# Mutating a minibinder against leghemoglobin

The target is leghemoglobin from Phaseolus vulgaris.

Target sequence: GAFTEKQEALVNSSWEAFKGNIPQYSVVFYTSILEKAPAAKNLFSFLANGVDPTNPKLTAHAESLFGLVRDSAAQLRANGAVVADAALGSIHSQKALNDSQFLVVKEALLKTLKEAVGDKWTDELSTALELAYDEFAAGIKKAYA

Starting binder: MEETEEEREEREREARYIIEYIRIVVNILIELIRRLVDGVESGSSSPEEQRKAIEEILTFLALLIWDIRRLNRVLQ

The two are predicted to dock like this:
């Protein structure tokens, strides 16, 4: 398929960097989202009183999202497509997420991983992450059906 | 036979990592469900508060499902 072994390896390395300090990178992620879309605090109860890295709801939610993007890269590599997760699609459908909100999340995810990876950040990694995220988001929308 | 000792150790390490997050999500769900039930039974929660609580429970259920699927892939 179009998604290469090198692209998957790059996404995996960024995922390992994120896992190196999930509380710190969760704060970067949600702070970036709230800067661009303050109303996001109304979508997630764990953001109502600020971005608290000790809140297990916040860190578990971030870990799962970044892990799902890594999983999407693995699926793209193995199958050429991301298999829809109906449970996750159903939850996102109930929140009525739109294209603008998916874009805000994408930009926050890229900013967060750029910070986690540091000097090892490349355009190649950025491209691989965008592809994996875009297919993940497409899979969520497909699971609305 | 095809799996080296290093590969087995890495797989086991990944499984332990995932199980820890499953534990975190399960504990979150237990507390969310307790609070929903208590609010309904006492009459202290509004319909809007109940709707938001249910949405949050559904969110963490979806994360639990994903974590279990992730664990299953690692253990195969």
């Amino acid at each position: 398929g179009a998604f290469t072994e090198k692209q998957e390896a790059l996404v995996n390395s960024s995922w390992e960097a994120f896992k190196g300090n999930i509380p710190q990178y969760s704060v970067v992620f949600y702070t970036s989202i709230l800067e661009k879309a303050p109303a996001a605090k109304n979508l997630f109860s764990f953001l109502a009183n600020g971005v608290d890295p000790t809140n297990p709801k916040l860190t578990a939610h971030a870990e799962s999202l970044f892990g799902l993007v890594r999983d999407s890269a693995a699926q793209l590599r193995a199958n050429g497509a991301v298999v829809a997760d109906a449970a996750l699609g159903s939850i996102h459908s109930q929140k009525a997420l739109n294209d603008s909100q998916f874009l805000v999340v994408k930009e926050a995810l890229l900013k967060t991983l750029k910070e986690a990876v540091g000097d090892k950040w490349t355009d190649e990694l950025s491209t691989a992450l965008e592809l994996a995220y875009d297919e993940f988001a497409a899979g969520i929308k497909k699971a609305y059906a | 036979m095809e799996e080296t000792e290093e590969e087995r150790e890495e797989r086991e390490r990944e499984a332990r990592y995932i199980i820890e997050y499953i534990r975190i999500v399960v504990n979150i769900l237990i507390e969310l469900i307790r609070r929903l039930v208590d609010g309904v039974e006492s009459g202290s929660s509004s319909p809007e508060e109940q709707r938001k609580a249910i949405e949050e429970i559904l969110t963490f259920l979806a994360l639990l499902i994903w974590d279990i699927r992730r664990l299953n892939r690692v253990l195969q």

All structures and binding outcomes here are computed predictions, not measurements.

## Contacts along both binder helices

Should the binder carry Y17P and L32F, its predicted affinity falls far below that of the starting design, the initial reference. Binder Y17 lies against target W15, K19 and E63, hydrogen-bonding to the last, while L32 meets target K57. The variant has no reliable placement. Proline probably both forfeits the ring's contacts and distorts the first helix, though L32F may contribute.

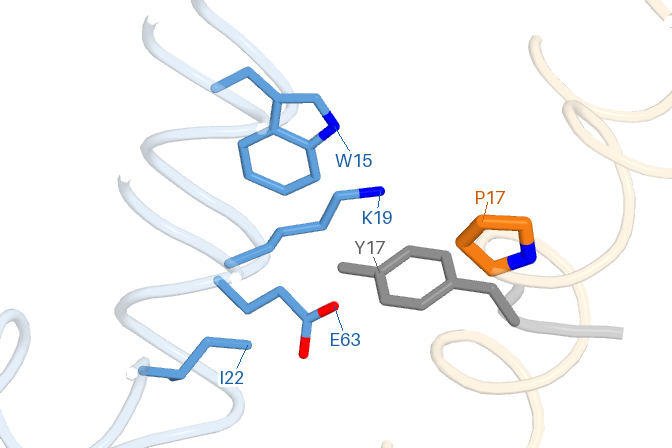
Y17P near target W15, K19 and E63, with the old side chain gray, the new one orange and target residues blue. Each close-up shows one of several predicted models, with close polar atoms joined by dashes; the text counts only contacts that most of the models share.

The W66Q, R70I variant is predicted to bind far less tightly than the reference. On the second helix, binder W66 covers target S64, G67, L68 and D71, and binder R70 forms a salt bridge with target E63. Losing a broad ring and a charge pair together may be why no dependable complex emerges.

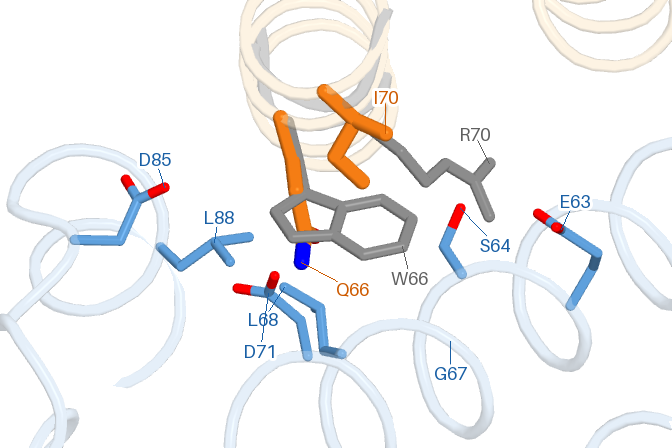
W66Q and R70I overlaid on the reference pose, near target E63, S64, G67, L68 and D71.

If the binder undergoes E56A and F60L, its complex is expected to form far less readily. Binder E56 hydrogen-bonds to target S45 and pairs with target K57, which binder F60 also touches. The new geometry is uncertain, but alanine cannot make those polar links, and leucine offers less surface.

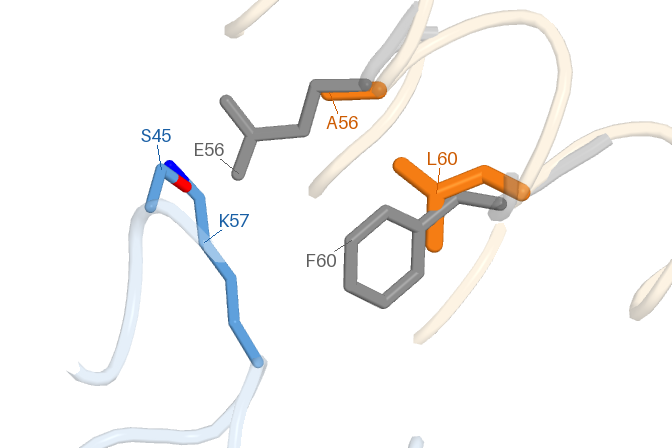
E56A and F60L overlaid on the reference pose, beside target S45 and K57.

With E56L and T59E, predicted affinity drops steeply, and the binder finds no settled position. Leucine has bulk but lacks the carboxylate that engages target S45 and K57. Binder T59 only grazes target H61, I91 and K95, and a charge there may add its own cost.

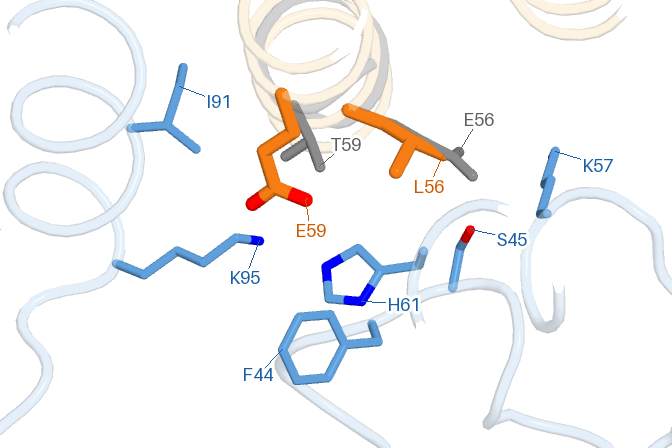
E56L and T59E overlaid on the reference pose, near target S45, K57, H61, I91 and K95.

The D67L, R70F variant is computed to bind much more weakly, with no trustworthy pose. Binder D67 sits close to the like charge of target E63, while binder R70 pairs with that glutamate. Any relief from repulsion seems outweighed by putting hydrophobic groups beside an acid deprived of its salt bridge.

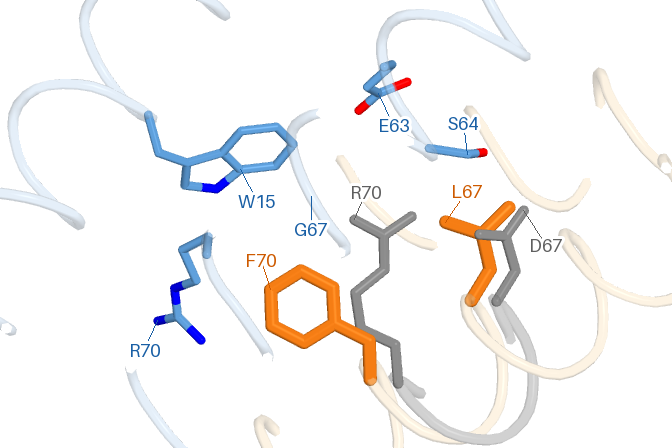
D67L and R70F near target W15, E63, S64 and R70.

After I28E and R73D, the complex is predicted to form far less readily and cannot be placed with confidence. Binder I28 rests on target P56 and K57, and binder R73 pairs with target D71. Lost packing, a reversed charge or both could be responsible. The starting design remains the reference.

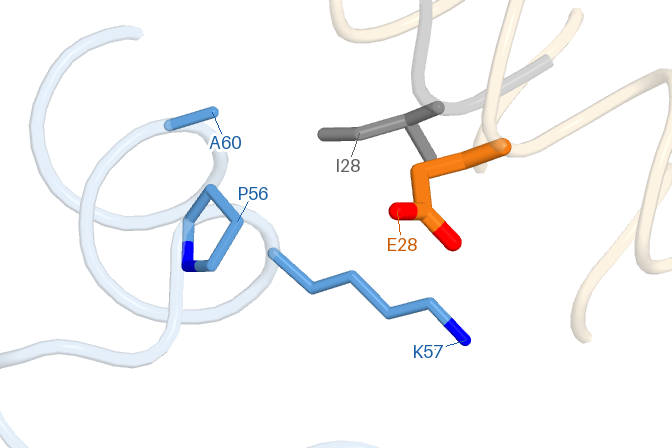
I28E beside target P56, K57 and A60.

## The target helix around E63 and S64

Should the binder carry L63F and D67Q, its predicted affinity rises sharply. Binder F63 keeps leucine's contacts with target H61 and S64 and also reaches target L68 and L88. Binder Q67 replaces the repulsion with target E63 by a hydrogen bond, and W66 gains one to target D71. Fuller packing and better charge matching plausibly both help. This variant becomes the reference.

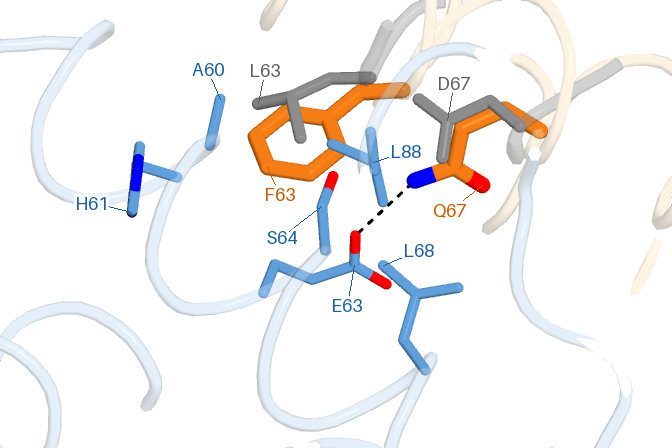
L63F and D67Q among target H61, E63, S64, L68 and L88.

The Y21W, V25I variant is predicted to bind more tightly than the reference. Binder W21 retains tyrosine's contacts with target I22, A60 and E63 and adds target T59. Binder I25 brushes target A60, as valine does, and now S64. Larger side chains may fill this patch better, though their shares are not separated. Both mutations carry forward.

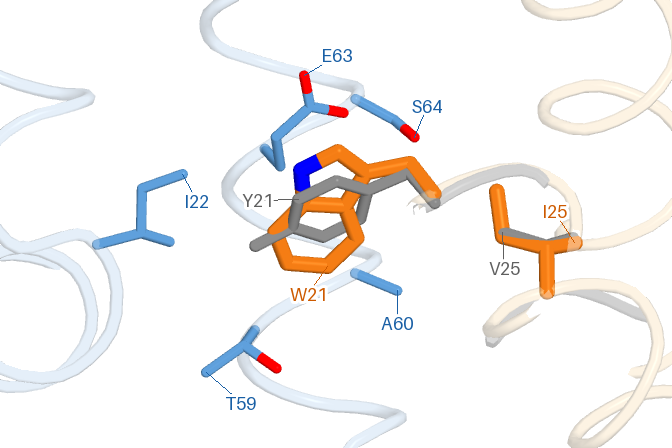
Y21W and V25I near target I22, T59, A60, E63 and S64.

## The patch at target G67 and its surroundings

If the binder undergoes E55I and W66Y, its complex is expected to form about as readily, so neither is kept. Binder position 55 still touches target K95. Y66 keeps target S64, G67 and L68, trading the hydrogen bond with D71 for one to the G67 backbone. Binder Y17 loses target W15, and A62 loses target A87, without evident net cost.

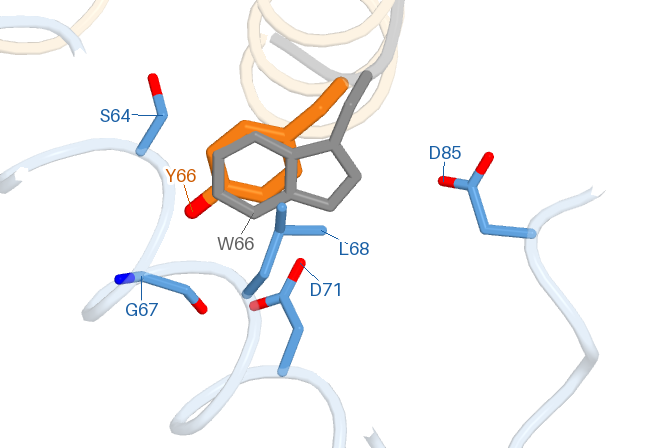
W66Y against target S64, G67, L68 and D71.

With W66Y and R69Q, predicted affinity holds about steady, and the reference stands. Binder Y66 hydrogen-bonds to target D71 and the backbone of G67 and L68, while Q69 gives up arginine's salt bridge with target D85. That bridge may be dispensable, or the tyrosine's bonds may offset it.

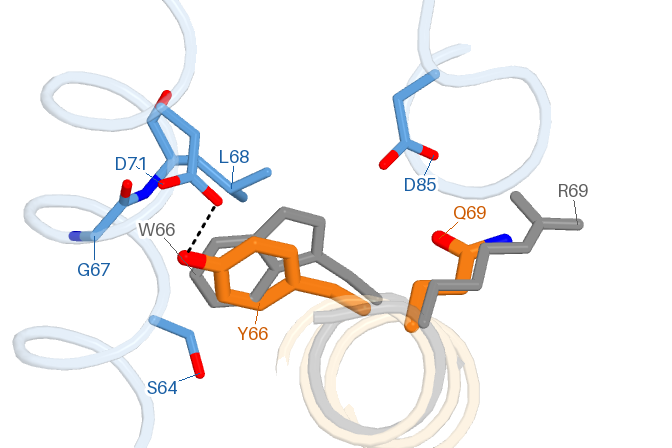
W66Y and R69Q near target G67, L68, D71 and D85.

The E14I, A62W variant is modelled as binding less tightly and is dropped. Binder A62 touches target A87 and L88; tryptophan adds target L68, I91 and a hydrogen bond to D85. Binder I14, however, loses glutamate's salt bridges with target K19 and R70. That loss may outweigh the added contacts, or the large ring may itself fit poorly.

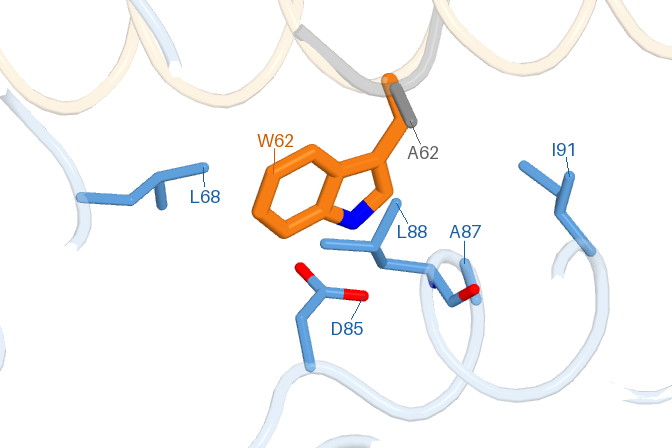
A62W among target L68, D85, A87, L88 and I91.

After L32E and W66Y, the complex is predicted to form about as readily as the reference's. Binder E32 stays against target K57 and adds a salt bridge. Y66 bonds to the target G67 backbone instead of D71 and leaves S64, while binder Y17 loses target I22. Gains and losses may cancel, and neither mutation is retained.

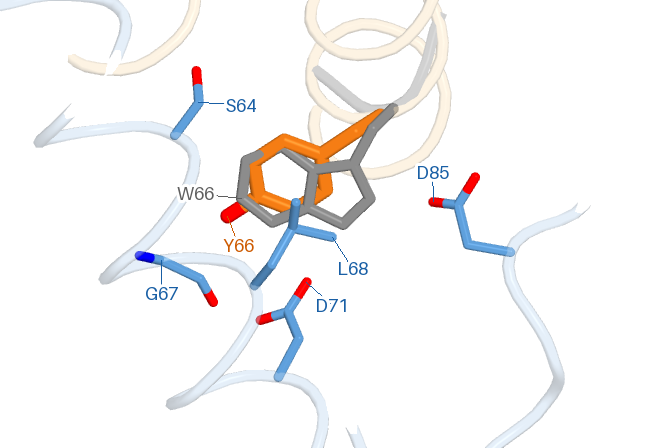
W66Y beside target S64, G67, L68 and D71.

## The flanks, from target K57 and K95 to K19 and R70

Should the binder carry T59Y and R70Y, its predicted affinity falls. Binder Y59 turns faint contact into packing against target H61, I91 and K95, with a hydrogen bond to H61. Binder Y70 replaces a repulsion with target R70 by a hydrogen bond, but loses the salt bridge to target E63, a plausible cost. Binder W66 also leaves target S64, and E14 nears the like charge of target E16.

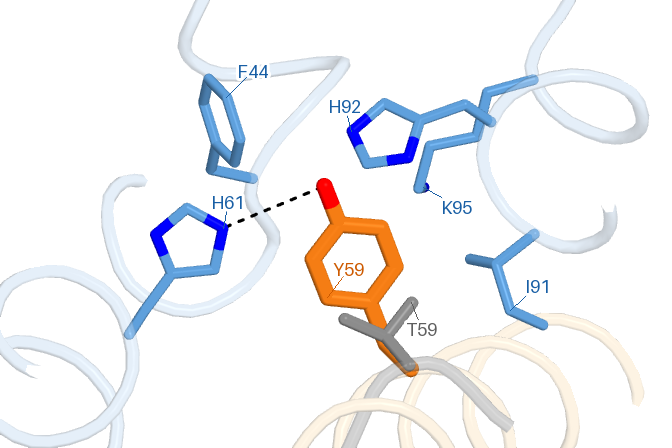
T59Y near target H61, I91 and K95.

The I25V, F60R variant is expected to bind far more weakly, and its placement is unresolved. Binder I25 only skims target A60 and S64, and valine is compatible with earlier complexes. Suspicion therefore falls mainly on F60R, which replaces a ring lying against target K57 with a like charge.

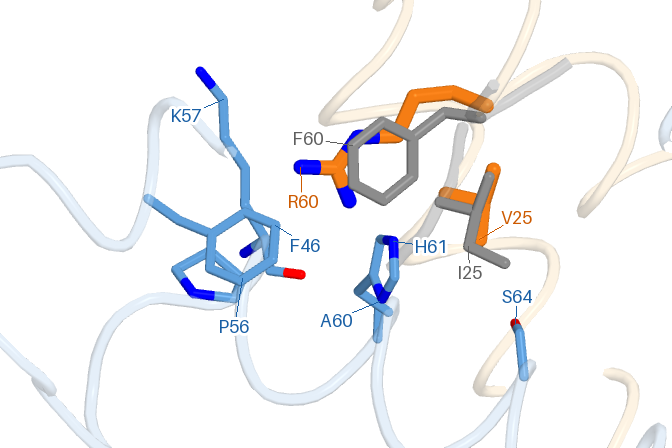
I25V and F60R overlaid on the reference pose, near target K57, A60, H61 and S64.

If the binder undergoes L32E and E55I, its complex is computed to form about as readily. Binder E32 again adds a salt bridge to target K57, I55 maintains contact with target K95, and F60 gains target H61. These additions bring no clear advantage, so the reference stays.

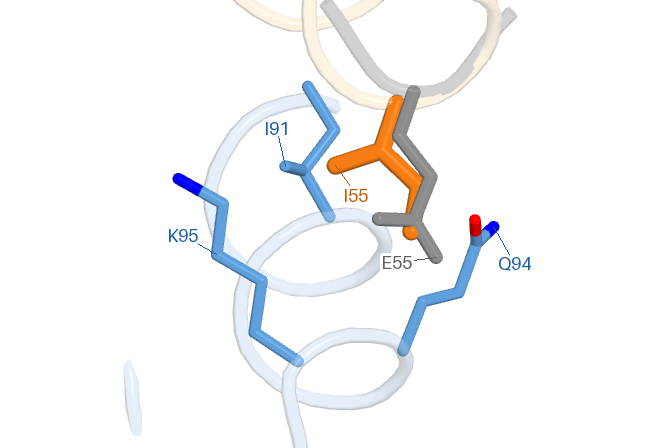
E55I beside target I91, Q94 and K95.

With S44T and W66Y, predicted affinity is essentially unchanged, and neither is adopted. Binder position 44 lies in a loop, without lasting target contact before or after. Y66 covers much the same patch as tryptophan and bonds to the target G67 backbone rather than D71, while binder Y17 loses target I22.

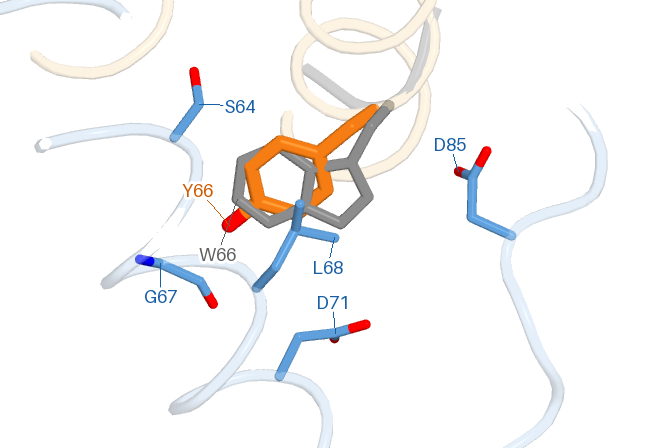
W66Y near target S64, G67, L68 and D71.

The E56A, R70L variant is predicted to bind far less tightly, with no reliable arrangement. The mutations remove the binder groups that engage target S45, K57 and E63. Ending the repulsion between binder R70 and target R70 apparently does not compensate.

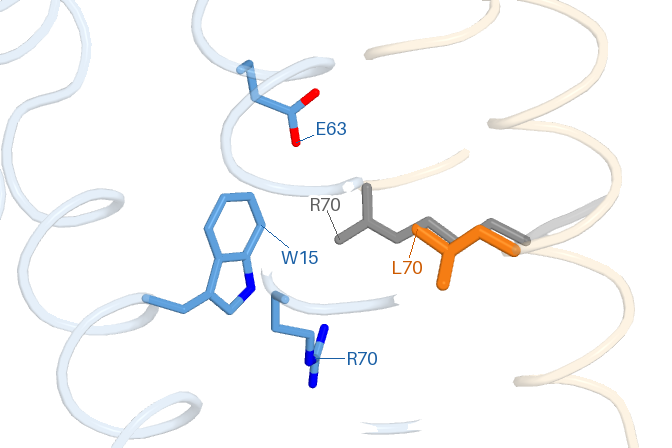
R70L overlaid on the reference pose, near target W15, E63 and R70.

After E14L and I25M, the complex is expected to form far less readily, and its geometry is uncertain. Leucine cannot reproduce binder E14's salt bridges to target K19 and R70. The longer methionine might also crowd target A60 and S64, which isoleucine only brushes.

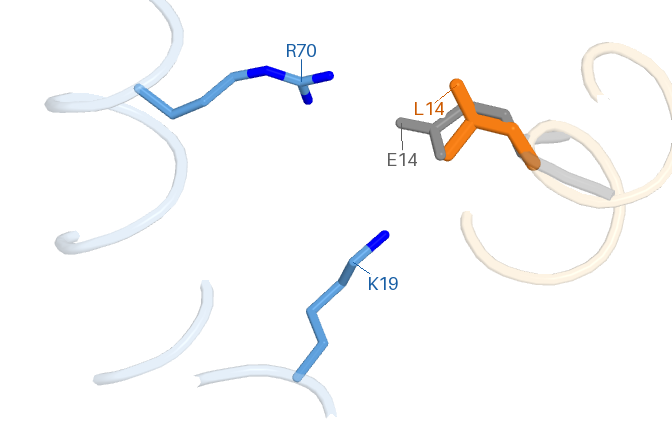
E14L beside target K19 and R70.

## The whole interface

The best design carries Y21W, V25I, L63F and D67Q. It is predicted to bind far more tightly than the starting design, through a confidently modelled interface.

Final binder: MEETEEEREEREREARYIIEWIRIIVNILIELIRRLVDGVESGSSSPEEQRKAIEEILTFLAFLIWQIRRLNRVLQ

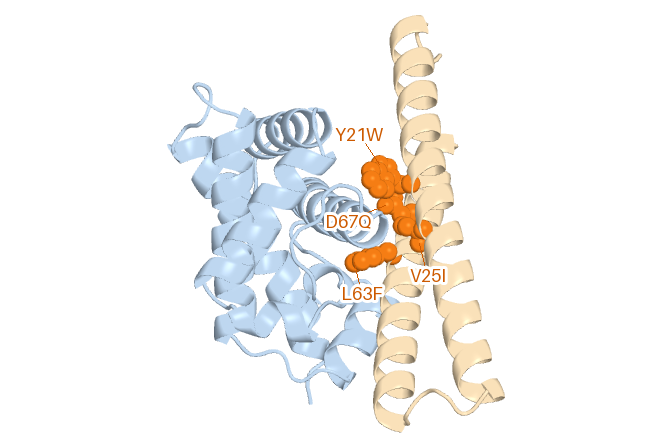
The final complex, with the target pale blue, the binder pale orange and side chains changed from the start as orange spheres.

The predictions favor aromatic binder side chains along the target helix running from T59 to L68: Y17, W21, F63, and tryptophan or tyrosine at 66. Beside target E63 they favor a neutral hydrogen-bonding residue at binder 67 and arginine at binder 70. Around target K57, the preferred binder has an acid at 56 and hydrophobic I28 and F60. At the other end, binder E14 pairs with target K19 and R70, and binder R73 with target D71. Binder positions 32, 44, 55 and 69 tolerate the substitutions tried.

The predictions disfavor variants with proline in the first helix, nonpolar replacements for binder E14, E56 or R70, no ring at 66, or like charges facing target K57 or D71. Because the mutations come in pairs, these assignments to single positions remain inferences. Added contact alone is not enough: the favored designs extend their packing while keeping the existing salt bridges.